A binding site built largely from loops poses a mixed chemical problem. Tyrosine rings and a proline offer nonpolar surface, while nearby arginines, amides and hydroxyls need hydrogen-bonding partners or continued access to water. Such a site, edged by strand and helix, was presented here by a solute-binding protein family 3/N-terminal domain-containing protein from Chromatiales, possibly as one domain of a longer chain. All structures and binding effects described here were computed rather than measured.

Target sequence: MKLWKVQVVTLLAWFCGISAVQADVKVYDLKFVLYYPQVPPYMYQDAKTQKVVGLVPEVLQDFFQQQNIRVHYVSDNRTRAEHRLYQGEVDAILLAKEWTQHPDQLLFSEPLLQHQDYLFARQPLAAQGKLADWVKGKAICTRQYYVYEVLTPFFQTNDTARVDSSSELTQLKMLLNGRCDFAFMNEHVANWLLHHHFPDQQLYRSAKGFGAVGLTVAFHPRWKPQLAAFNQYLREQQQQGTIAQWLKFYVTKSSEQ

Starting binder sequence: MTDEEVREIGQQYIEKVKEMIKNGDSEEAIEKLKDEGFDFLIKRAKEHEEVVEELMMELDALS

The 63-residue minibinder met the target with its second and third helices. From helix 2, D35, F38 and D39 gathered around the target's R80, while I42 and A45 lay against the target's Y36. From helix 3, the stretch between E53 and A61 reached the target's P37, N77, T79, Y145 and their neighbours. Each round altered the working design, meaning the best design so far, and was judged against it.

Round 1 tried M57->L in helix 3, and predicted binding was on par with that of the working design. Methionine had touched the target's P37, R143, Y145 and Y146, whereas the shorter leucine reached only Y145. The binder's E53 also lost its hydrogen bond to the backbone of target Q38. These losses did not explain the even result, and methionine stayed.

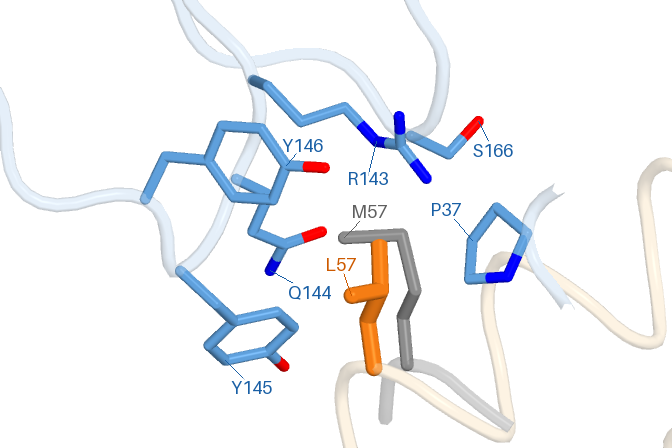
M57->L near target P37, R143, Y145 and Y146, with the old side chain in gray, the new one in orange and target residues in blue. In every panel, a dashed line is a polar contact in that particular model; the text goes by what most predictions agree on, which may be fewer bonds.

Round 2 made the replacement E53->M, also in helix 3, and the modelled interaction was weaker. Glutamate had rested against the target's P37 and hydrogen-bonded to the backbone of its Q38. The variant could not be placed reliably on the target, so its contacts were unknown. Methionine is a poor hydrogen-bond acceptor and probably could not take over the polar role. E53 was retained.

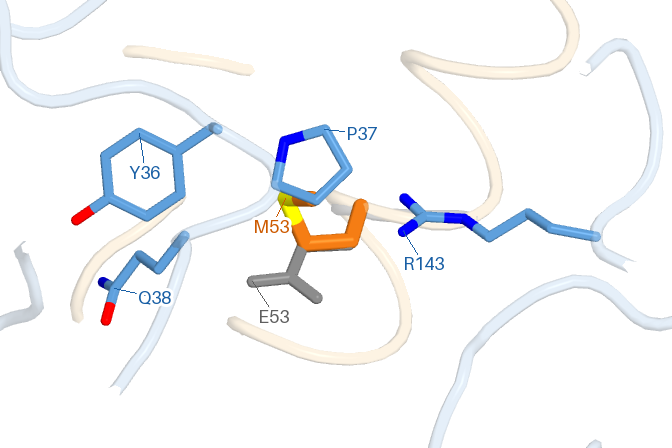
E53->M near target Y36, P37 and Q38, with the variant overlaid on the earlier design's pose.

In round 3, incorporating D60->E near the end of helix 3 was predicted to boost affinity. Aspartate had formed a hydrogen bond to the target's T79. Glutamate kept that bond, added one to the T79 backbone, and settled against both N77 and T79. With the charge unchanged, the extra methylene probably gave the carboxylate the reach it needed. E60 entered the working design.

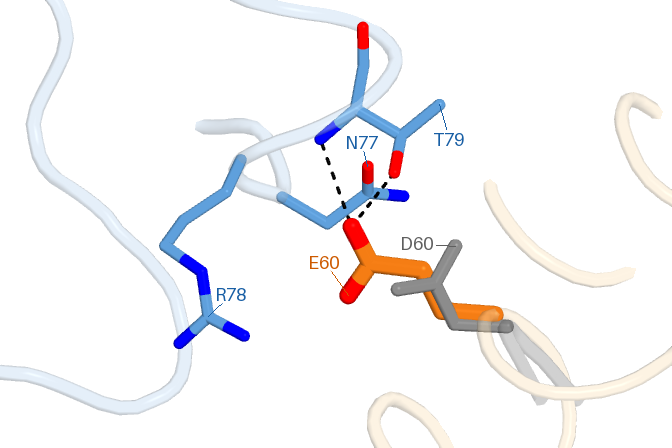
D60->E beside target N77, R78 and T79.

Round 4 returned to M57->L, now alongside E60, and computed affinity increased. This time leucine preserved methionine's contacts with the target's P37, R143, Y145 and Y146. Leucine has fewer rotatable bonds to immobilize, which may help once it is well seated, and E60 may have helped seat it. The contrast with round 1 showed why a neutral replacement can merit another test after the sequence around it changes. L57 was carried forward.

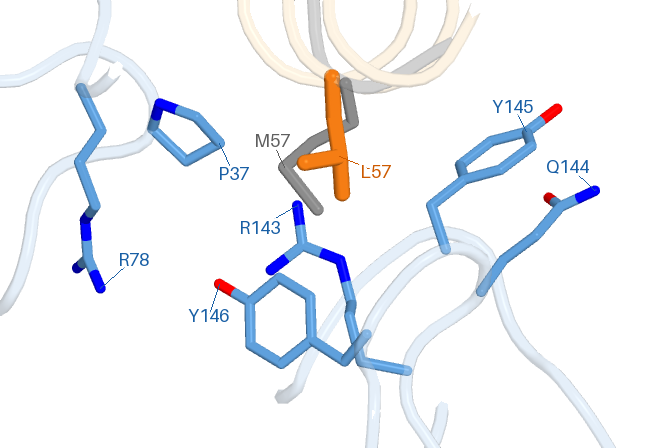
M57->L among target P37, R143, Y145 and Y146.

Round 5 introduced I42->N in helix 2, and the binder was predicted to be much looser. Isoleucine had lain against the target's strand residues S75 and D76, while the variant yielded no dependable arrangement. Although those target residues are polar, the result suggested that their neighbour needed to supply nonpolar bulk. An amide is costly to take out of water unless its hydrogen bonds are replaced. I42 stayed.

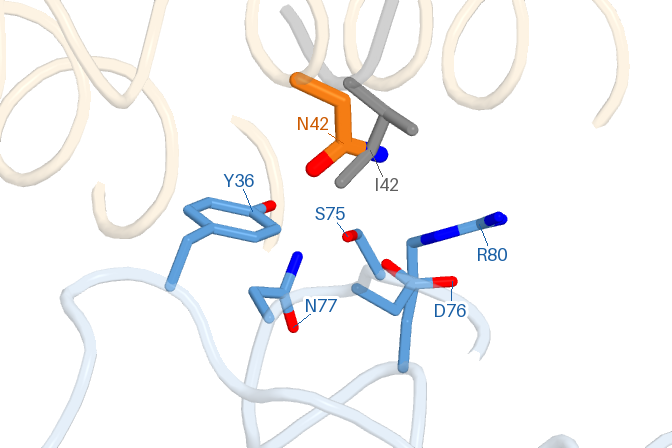
I42->N near target Y36, S75 and D76.

Round 6 tested M56->F in helix 3, which severely impaired modelled binding. Methionine had fitted against the target's Y36 and N77, but the position of the phenylalanine variant was uncertain. Both side chains are hydrophobic, so shape was the likelier problem, since a rigid ring cannot bend as methionine does. The replacement was dropped.

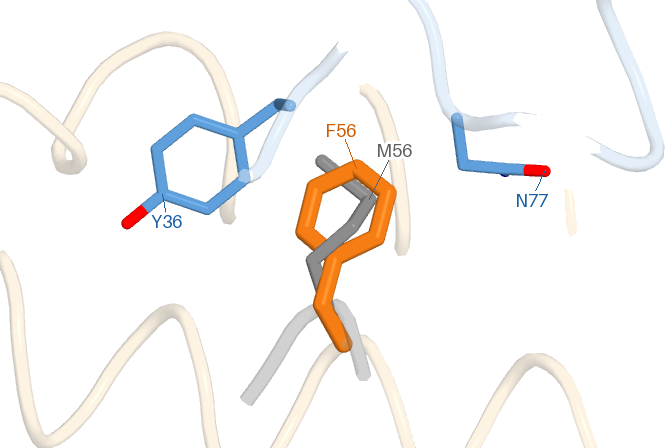
M56->F beside target Y36 and N77.

In round 7, predicted binding after L57->F was far worse than that of the working design. Leucine had nestled among the target's P37, R143, Y145 and Y146, and no trustworthy complex emerged with phenylalanine. Nearby tyrosines might seem to invite another ring, but a space that accepted methionine and leucine was perhaps too confined for one. L57 remained.

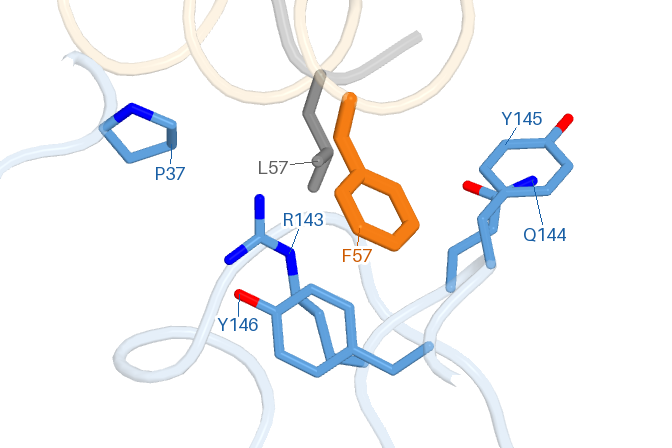
L57->F among target P37, R143, Y145 and Y146.

Round 8 combined I42->L in helix 2 with E49->L in helix 3, and the modelled interaction was stronger. In the working design, I42 touched the target's S75 and D76, and leucine extended this to Y36. At binder position 49, a hydrogen bond to target Q38 gave way to contact with the same Y36. Fuller nonpolar cover of that ring was a plausible reason for the gain, although neither replacement was tested alone. Both were adopted.

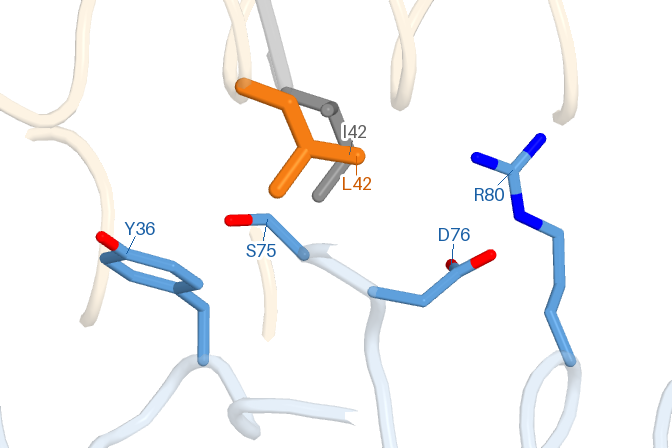
I42->L near target Y36, S75 and D76.

In round 9, incorporating K46->Q in helix 2 was predicted to reduce affinity sharply. Lysine, which lay near target Q45 in the starting model, now rested against target Q50. The glutamine variant had no well-defined placement. Lysine's length or its positive charge may have mattered, but so modest a contact did not account for so large an effect. K46 was kept.

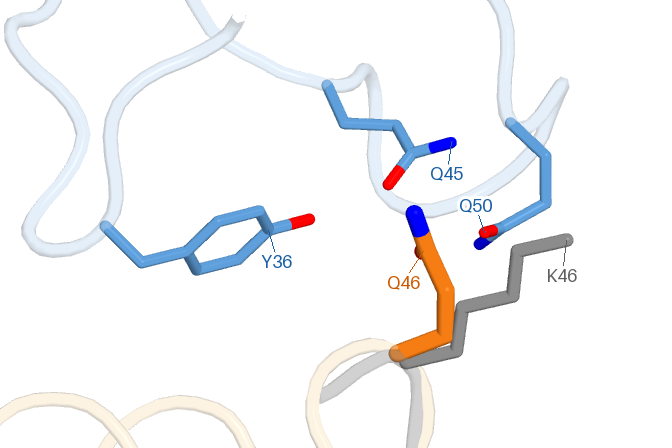
K46->Q near target Y36, Q45 and Q50, with the variant overlaid on the earlier design's pose.

Round 10 paired F38->L with L42->I, both in helix 2, and computed affinity decreased greatly. The binder's residue 38 kept contact with target R80 but lost N77, while residue 42 kept S75 and D76 but lost Y36. Farther away, the binder's E60 gave up its packing against target T79 and its bond to that residue's backbone.

New contacts appeared as well, with binder D35 bonding through backbone to target R80, L57 touching P37 and E60 bonding to N77. They apparently did not compensate for the thinner packing along helix 2. The blame could not be divided between the replacements, and both were discarded.

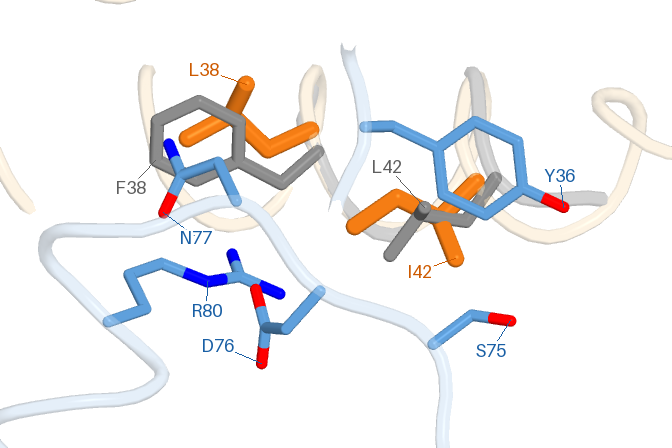
F38->L and L42->I near target Y36, S75, D76, N77 and R80.

Round 11 applied the reversion E60->D, and the binder was predicted to be looser. Aspartate still hydrogen-bonded to the target's T79, but it lost the backbone bond and the packing against N77 and T79. This mirrored round 3 and strengthened the inference that side-chain length mattered here. E60 stayed.

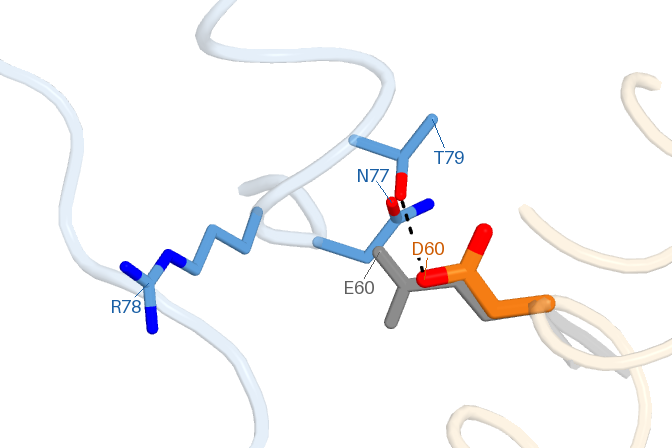
E60->D beside target N77, R78 and T79.

Round 12 brought together L49->N and E60->P in helix 3, which greatly impaired modelled binding. L49 had covered the target's Y36, and E60 had engaged its N77 and T79. The variant could not be positioned with any certainty. Asparagine offers little nonpolar surface, while proline lacks both a carboxylate and the backbone NH that sustains a helix. Either could have been responsible, and neither was kept.

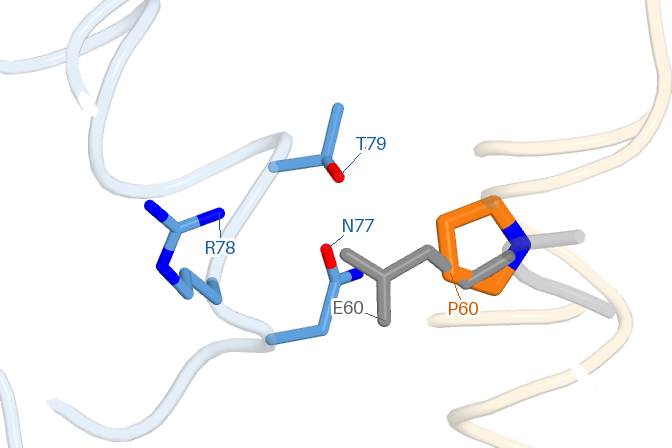
E60->P beside target N77, R78 and T79.

In round 13, predicted binding after K43->E in helix 2 was better than that of the working design. Neither lysine nor glutamate made a persistent contact with the target, so the contacts offered no explanation. Reversing the charge might have influenced long-range electrostatics or the binder's own helix, though this was conjecture. E43 joined the working design.

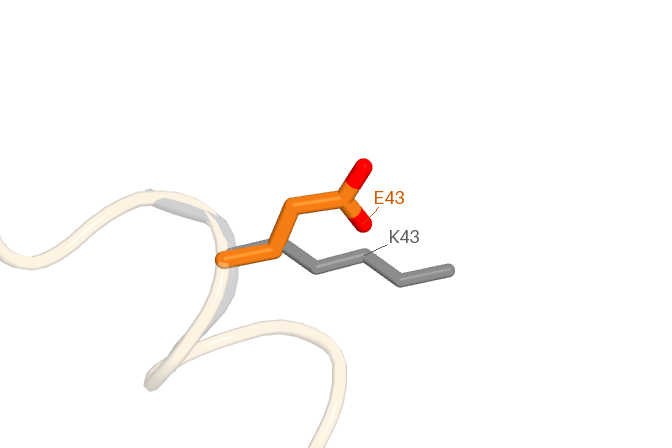
K43->E, with no target residue close enough to be drawn.

Round 14 tested L57->Q, and the modelled interaction was much weaker. Leucine had been in contact with the target's P37, R143 and Y146. Glutamine still touched P37 and formed hydrogen bonds to R143 and the backbone of S166, but the Y146 contact disappeared, as did that between binder E54 and target S166. New hydrogen bonds apparently could not repay the loss of nonpolar packing and the cost of drawing an amide out of water. L57 was retained.

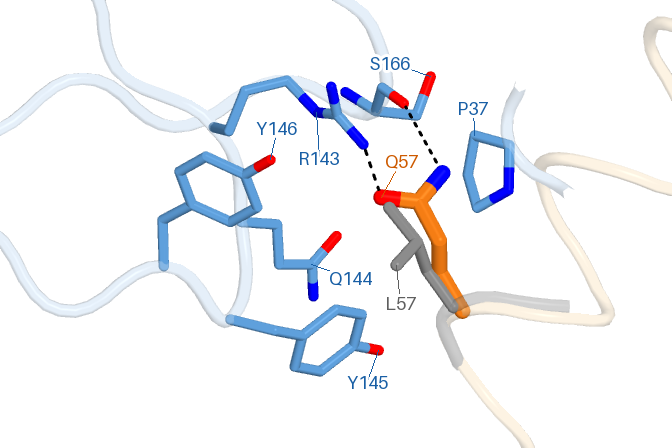
L57->Q near target P37, R143, Y146 and S166.

In round 15, incorporating M56->F into the updated working design was again predicted to reduce affinity sharply. This time phenylalanine was seen against the target's Y36 and N77, just as methionine had been, and the binder's E53 gained contact with Y36. The contacts therefore did not explain the drop. A strained fit of the ring would be consistent with both attempts, since touching the same residues need not mean fitting them equally well. M56 remained.

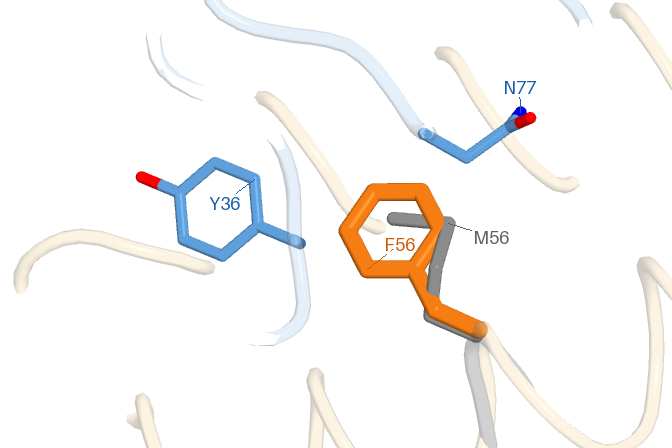
M56->F next to target Y36 and N77.

Round 16 made the replacement A45->V in helix 2, and computed affinity was maintained. Alanine and valine both touched the target's Y36, and the binder's E53 also came into contact with that ring. There seemed to be room for a slightly larger side chain but no reward for it, so alanine stayed.

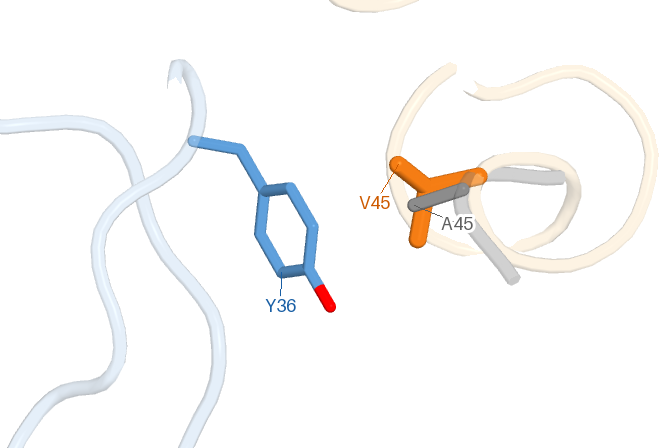
A45->V beside target Y36.

Round 17 tried A61->S at the end of helix 3, and the binder was predicted to be about as tight as the working design. Serine lay against the target's Y145 as alanine had, and the binder's E60 picked up a hydrogen bond to the backbone of target R78. The position appeared to tolerate a small polar group, but the extra bond brought no clear benefit. A61 was kept.

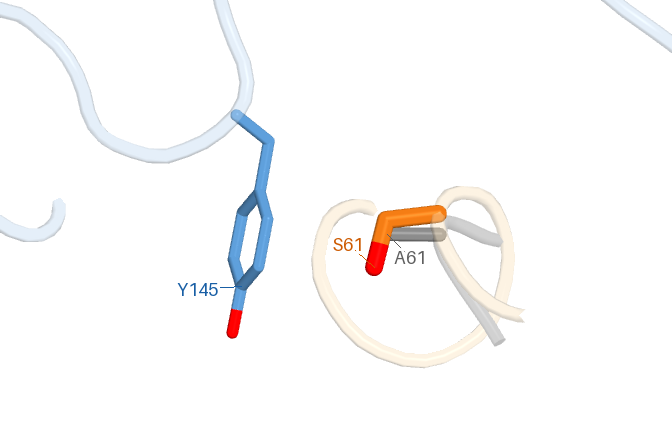
A61->S beside target Y145.

The best design overall was the one reached in round 13, carrying I42->L, K43->E, E49->L, M57->L and D60->E. Its predicted binding was far better than that of the starting binder, and its interface was modelled with confidence.

Final binder sequence: MTDEEVREIGQQYIEKVKEMIKNGDSEEAIEKLKDEGFDFLLERAKEHLEVVEELMLELEALS

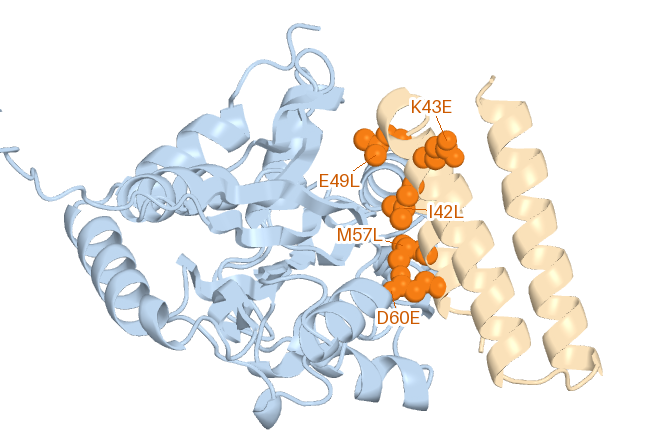
The whole final complex, with the target in pale blue, the binder in pale orange and the side chains that differ from the start as orange spheres.

Taken together, the predictions favored a binder that surrounded the target's Y36 with aliphatic side chains. These were leucines at 42 and 49, supported as a pair, a flexible methionine at 56, and alanine or valine at 45. Against the target's P37, R143 and Y146, position 57 did best with leucine. Position 61 accepted either alanine or serine beside target Y145.

Around this nonpolar centre, the predictions favored glutamate at 60, long enough to reach the backbone of target T79, and glutamate at 53 for the backbone of target Q38. They also favored lysine at 46 and, for reasons the contacts left open, glutamate at 43. The binder's F38 lay against target N77 and R80 and was changed only as part of a pair. Its D35 and D39 formed salt bridges with R80 in the final model, although neither was varied.

The replacements to avoid, by these predictions, were phenylalanine at 56 or 57, asparagine at 42, glutamine at 46 or 57, methionine at 53 and the shorter aspartate at 60, along with the pairings of F38->L with L42->I and of L49->N with E60->P. Overall, the models favored well-fitted aliphatic packing, bordered by carboxylates that could reach their partners.